Researcher: A glutamate on one of the target's helices sits right against the first binding loop of our nanobody. The target is a SWIM-type domain-containing protein from an uncultured Caudovirales phage.

Target: MKDVTMGIEWRTVQLFLEVDGVCEVEIDADNNSKVRCTCKSFSTVARCKHVKHVKKSMSENGGNYSISIPENVDEEEAFAAMGDTKLFRDFIIKYGKVEVLD

Starting nanobody: QVQLVESVGGLVQPGDSLRLSCAASGPNFSVLGLAWFRQVPGKEREFVSHINWNGKTYYADSVEGRFTISRDSAKRTVYLQMNTLAPEDTAAYYCAASNLIFMNPYRESEYNSWGQGTLVTVSS

How do they meet?

Modeller: Everything I say about binding rests on computed structures and outcomes, with nothing measured. Numbering runs sequentially along each chain, without an antibody scheme. The nanobody's CDR1 hydrogen bonds to that glutamate, target Glu75, while CDR3 pairs backbones with target Ile67 and Ile69. Each design changes the parent sequence, meaning the best nanobody so far.

Researcher: What does Pro27 to Ser, in CDR1, do to binding?

Modeller: It weakens predicted binding. Pro27 rests against target Glu71, and with serine no reliable binding mode emerges. Proline's rigid ring may help shape the loop.

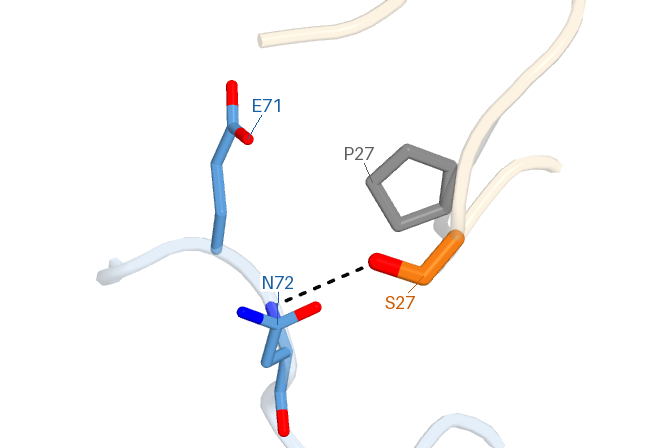
Pro27 to Ser near target Glu71 and Asn72, with the old side chain gray, the new one orange and target residues blue. Each close-up shows one of several predicted models, with close polar atoms joined by dashes; the discussion ignores those that don't recur across predictions.

Researcher: Tell me whether Asn99 to Phe with Glu110 to Gln, both in CDR3, gains or loses affinity.

Modeller: It loses predicted affinity. In the parent, Asn99 hydrogen bonds to the backbone of target Ile69, and Glu110 to target Asn61 and Ser66. This design cannot be placed confidently, and either change could be responsible.

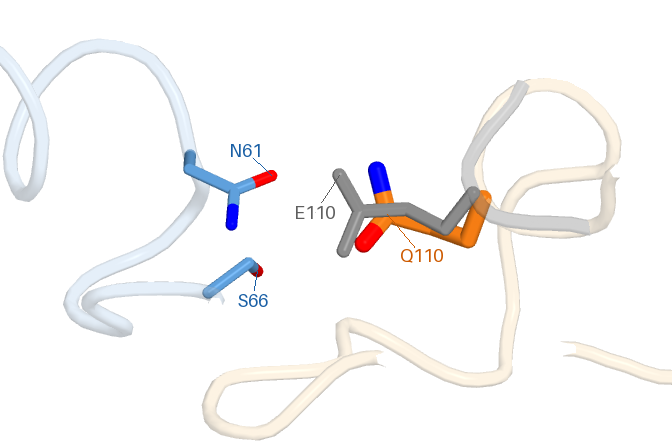
Glu110 to Gln, overlaid on the parent's pose, beside target Asn61 and Ser66.

Researcher: If we introduce Ser30 to Asp in CDR1, should we expect improvement?

Modeller: No, expect a large decline. Ser30 hydrogen bonds to target Glu75 through backbone and side chain. Aspartate leaves the complex uncertain, plausibly because the two negative charges repel.

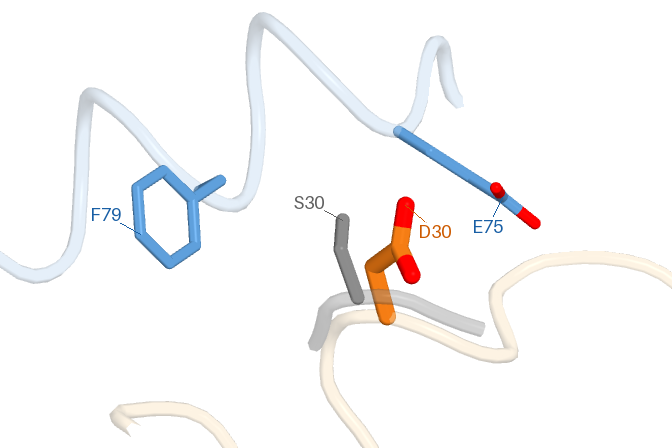
Ser30 to Asp beside target Glu75 and Phe79.

Researcher: After Val31 to Trp in CDR1, how well does the nanobody bind?

Modeller: Probably far less well. Val31 nestles among target Ile69, Ala78, Phe79 and Met82. Tryptophan yields no dependable pose and is likely too large for that hydrophobic space.

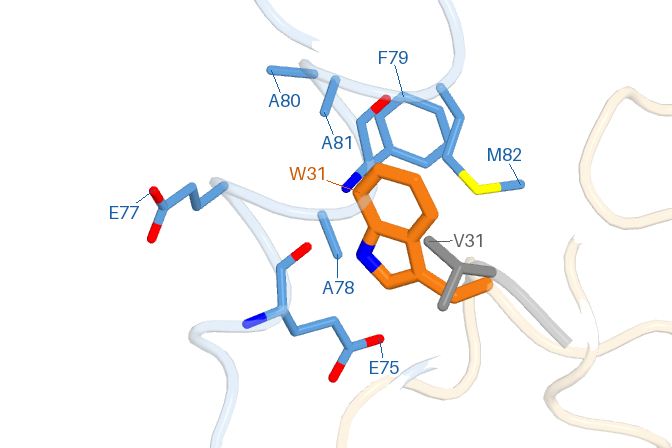
Val31 to Trp, overlaid on the parent's pose, near target Ala78, Phe79 and Met82.

Researcher: What does Val31 to Phe with Asn99 to Glu do?

Modeller: It greatly weakens predicted binding, and the pose is unresolved. The ring may crowd valine's space, but the asparagine that bonds to target Ile69 is also replaced, so I cannot separate the effects.

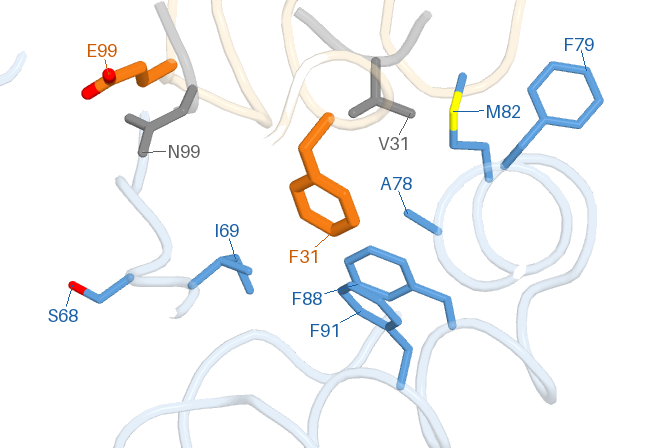
Val31 to Phe and Asn99 to Glu near target Ser68, Ile69, Phe79 and Met82.

Researcher: Does Phe102 to Val, in CDR3, gain or lose affinity?

Modeller: It loses a great deal of predicted affinity. Phe102 lies against target Arg11, Ile67 and Phe88. Valine gives no convincing complex, perhaps because it is too short to reach across this surface.

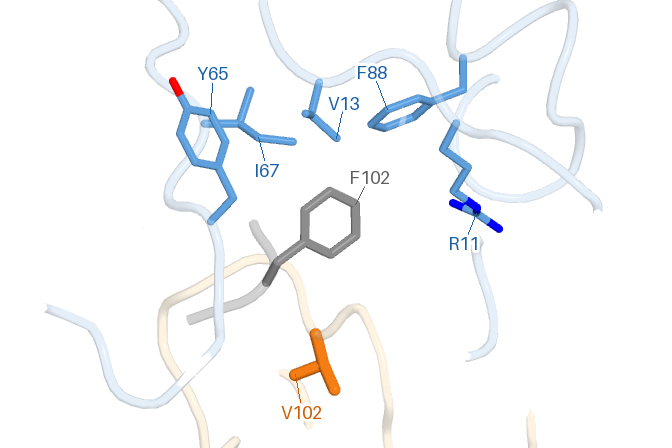
Phe102 to Val near target Arg11, Ile67 and Phe88.

Researcher: Should we expect improvement from Phe29 to Arg in CDR1 with Asn104 to Asp in CDR3?

Modeller: No, expect a steep decline. Phe29 bonds to target Glu75 through its backbone, and Asn104 only grazes target Asn61, Gly62 and Asn64. With no trustworthy new pose, these contacts don't explain the loss.

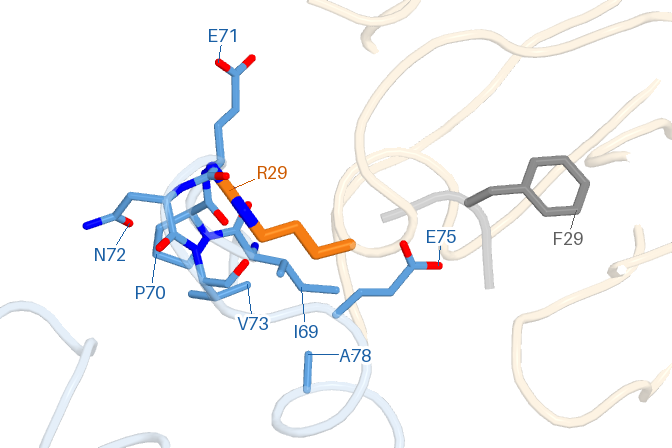
Phe29 to Arg, overlaid on the parent's pose, near target Ile69, Val73 and Glu75.

Researcher: After Asn28 to Tyr in CDR1, how well does it bind?

Modeller: Probably less well. Asn28 hydrogen bonds to the backbone of target Pro70, and its own backbone bonds to target Glu75. Tyrosine leaves the placement in doubt, possibly because it cannot preserve this parent's arrangement.

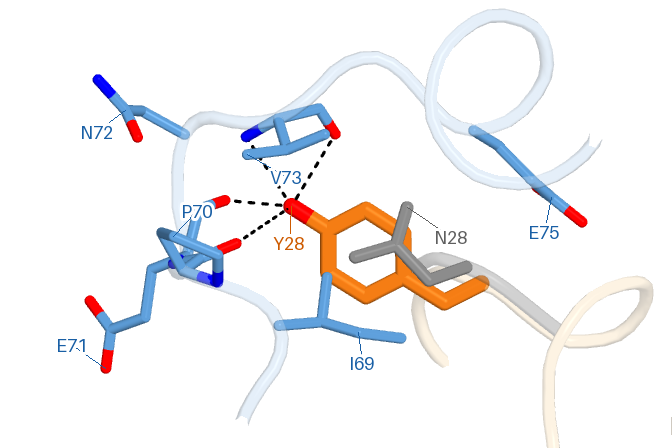
Asn28 to Tyr near target Pro70, Glu71 and Glu75.

Researcher: What does Arg107 to Asn, in CDR3, do to binding?

Modeller: It greatly strengthens predicted binding, and this becomes the parent sequence. Arginine lies against target Asn61, bonding to it and to the backbone of target Glu60. Asparagine keeps only the bond to Asn61, but the nanobody's Asn104 now bonds to that residue's backbone and settles against target Asn61 and Asn64. The shorter side chain may let CDR3 sit closer. Meanwhile, the nanobody's Asn28 loses its hydrogen bonds, and Phe102 leaves target Ile67.

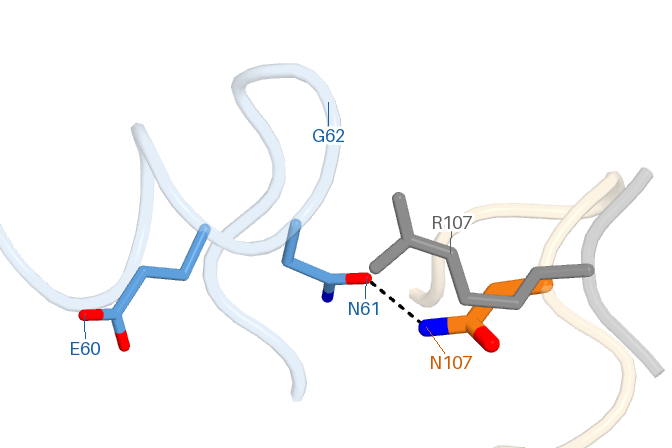
Arg107 to Asn beside target Glu60, Asn61 and Gly62.

Researcher: On this parent, does Asn28 to Tyr gain or lose affinity?

Modeller: Neither; predicted affinity is about unchanged, so the parent stays. Here Asn28 only brushes the target. Tyrosine contacts target Ile69, Val73 and Glu75 and adds hydrogen bonds, but the nanobody's Gln1 and Pro27 let go of target Glu71. Gains and losses seem to cancel, so the same change can fare differently on different parents.

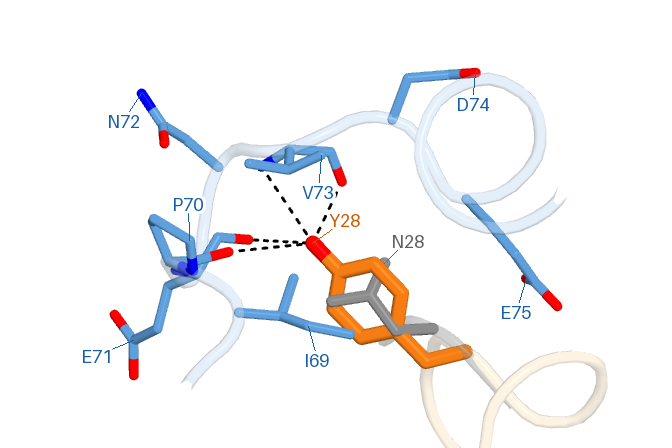
Asn28 to Tyr near target Ile69, Glu71, Val73 and Glu75.

Researcher: If we introduce Ser30 to Ile with Phe102 to Leu, should we expect improvement?

Modeller: No, expect a large decline. Isoleucine still touches target Glu75 and Phe79 but lacks serine's hydrogen bonds. Leucine keeps target Arg11 and trades target Phe88 for Ile67. The nanobody's Pro27 and Trp53 also lose contact with target Glu71 and Gly83, respectively. Neither change can be singled out.

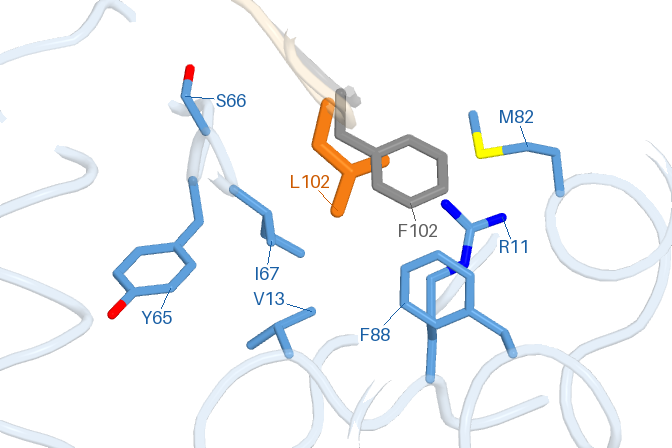
Phe102 to Leu near target Arg11, Ile67 and Phe88.

Researcher: After Ser30 to Arg with Phe102 to Arg, how well does it bind?

Modeller: Probably better, and both changes join the parent sequence. Arg30 lies against target Glu75 and Phe79. It also lacks serine's bonds, so those are apparently dispensable, and its charge may suit this acidic helix. The nanobody's Asn28 bonds to Glu75 again. Arg102 leaves target Arg11 and Phe88 for target Val13 and Ile27, bonding to target Asn32 and, through its backbone, target Asn64. Length and a polar tip may help there, though the credit cannot be divided.

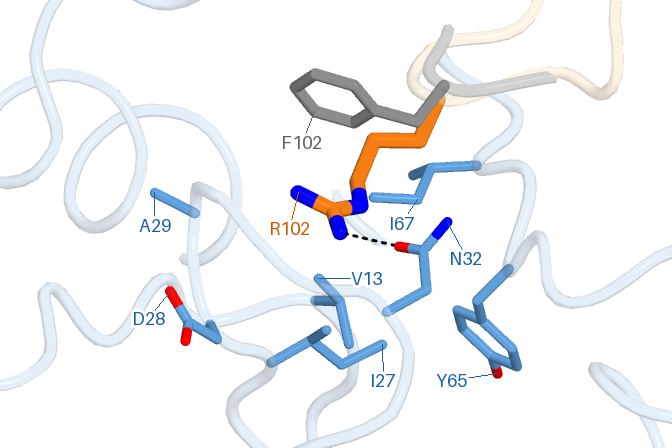
Phe102 to Arg near target Val13, Ile27 and Asn32.

Researcher: What does Val31 to Tyr with Leu100 to His, in CDR3, do?

Modeller: It sharply weakens predicted binding, leaving no credible pose. Val31 fits against target Ala78, Phe79 and Met82, and Leu100 against target Ser66 and Ser68. Crowding at position 31 would fit the earlier aromatic designs, but histidine may contribute.

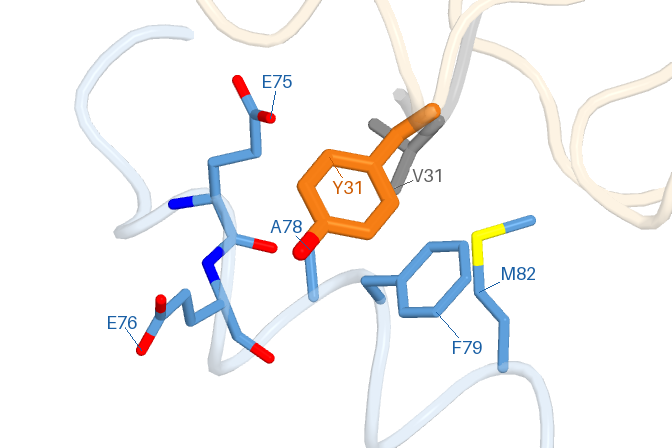
Val31 to Tyr, overlaid on the parent's pose, near target Ala78, Phe79 and Met82.

Researcher: Does Pro27 to Arg with Met103 to Lys, in CDR3, gain or lose affinity?

Modeller: It loses much of its predicted affinity. In this parent, Pro27 hardly meets target Glu71 and Glu75, and Met103 bonds to target Asn64 through its backbone. The new pose is unreliable, and the old contacts offer no clear cause.

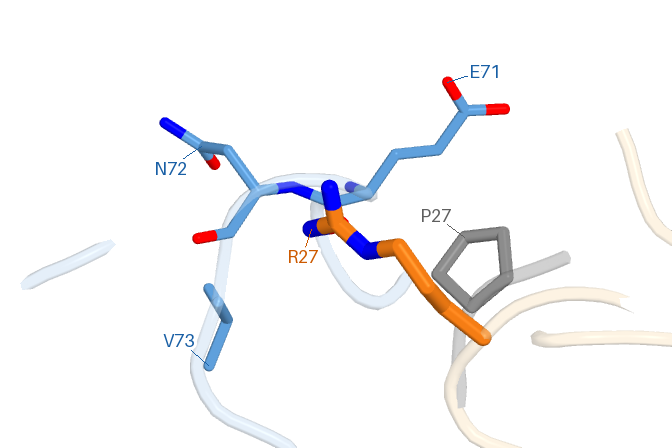
Pro27 to Arg near target Glu71, Asn72 and Val73.

Researcher: Should we expect improvement from Met103 to Tyr alone?

Modeller: No, expect a large decline. Tyrosine only skims target Asn64 and Ser66, and methionine's backbone bond disappears. The neighboring Arg102 and Asn104 lose bonds to target Asn64 and Asn61, respectively. The ring may unseat this stretch of CDR3.

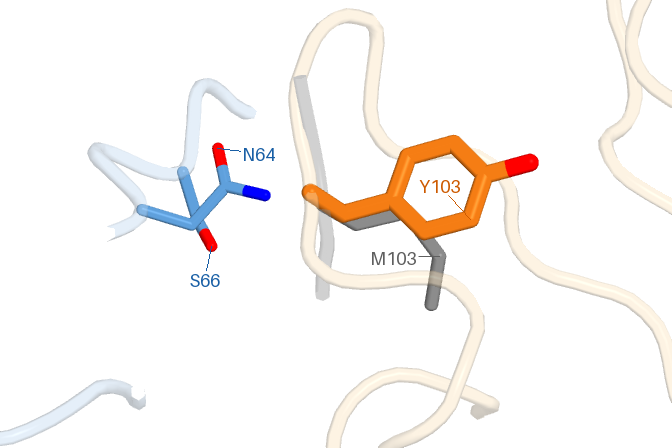
Met103 to Tyr beside target Asn64 and Ser66.

Researcher: After Asn28 to Leu with Ile101 to Tyr, in CDR3, how well does it bind?

Modeller: Probably better, and both changes are kept. Leu28 gives up asparagine's side-chain bonds to lie against target Ile69 and Glu71, retaining the backbone bond to target Glu75. Tyr101 preserves isoleucine's backbone pairing with target Ile67 and its contacts with target Ile67, Ile69 and Phe88. It loses target Phe91 but reaches target Met82 and hydrogen bonds to target Arg11. The nanobody's Asn99 also gains bonds to target Ser68 and Ile69. A hydroxyl-tipped ring plausibly suits a greasy patch with a polar edge, but either change could drive the gain.

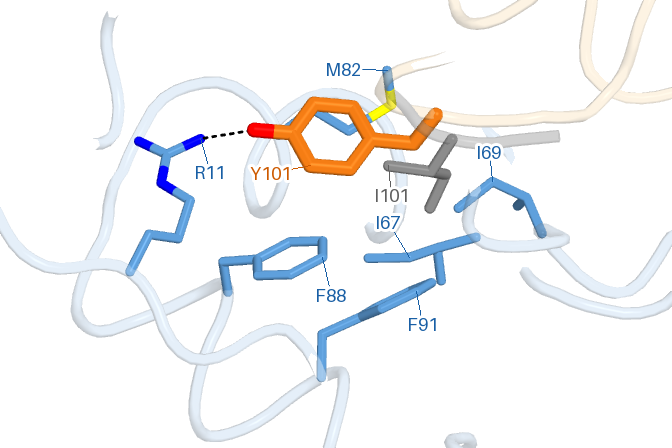
Ile101 to Tyr among target Arg11, Ile67, Ile69, Met82 and Phe88.

Researcher: Which design comes out best overall?

Modeller: That last one, carrying Leu28, Arg30, Tyr101, Arg102 and Asn107. It is predicted to bind far better than the start, with a confidently modelled interface.

Final nanobody: QVQLVESVGGLVQPGDSLRLSCAASGPLFRVLGLAWFRQVPGKEREFVSHINWNGKTYYADSVEGRFTISRDSAKRTVYLQMNTLAPEDTAAYYCAASNLYRMNPYNESEYNSWGQGTLVTVSS

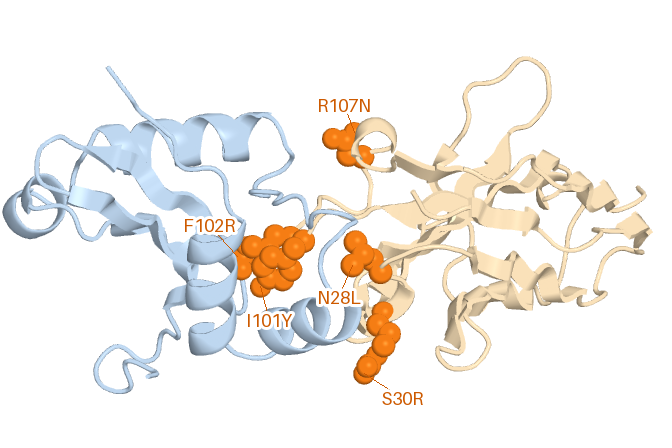
The whole final complex, with the target pale blue, the nanobody pale orange and side chains that differ from the start as orange spheres.

Researcher: What does this target want from a binder?

Modeller: Along the target's helix, the predictions favor a small hydrophobic residue at binder position 31, with CDR2's Trp53 alongside on target Phe79 and Met82. They favor backbone bonds from binder positions 28 and 29 to target Glu75, with positive charge nearby: in the final model, binder Arg30 forms a salt bridge with target Glu76, and framework Arg76 with target Glu75.

In CDR3, they favor Asn99 and Tyr101 pairing backbones with target Ile69 and Ile67, a long, polar-tipped residue at 102, methionine at 103, and a short amide at 107, with binder Asn104 and Glu110 also bonding to target Asn61. Leu28 with Tyr101, and Arg30 with Arg102, are supported only as pairs.

They disfavor aspartate at binder position 30, bulky rings at 31, valine at 102, tyrosine at 103 and replacing Pro27.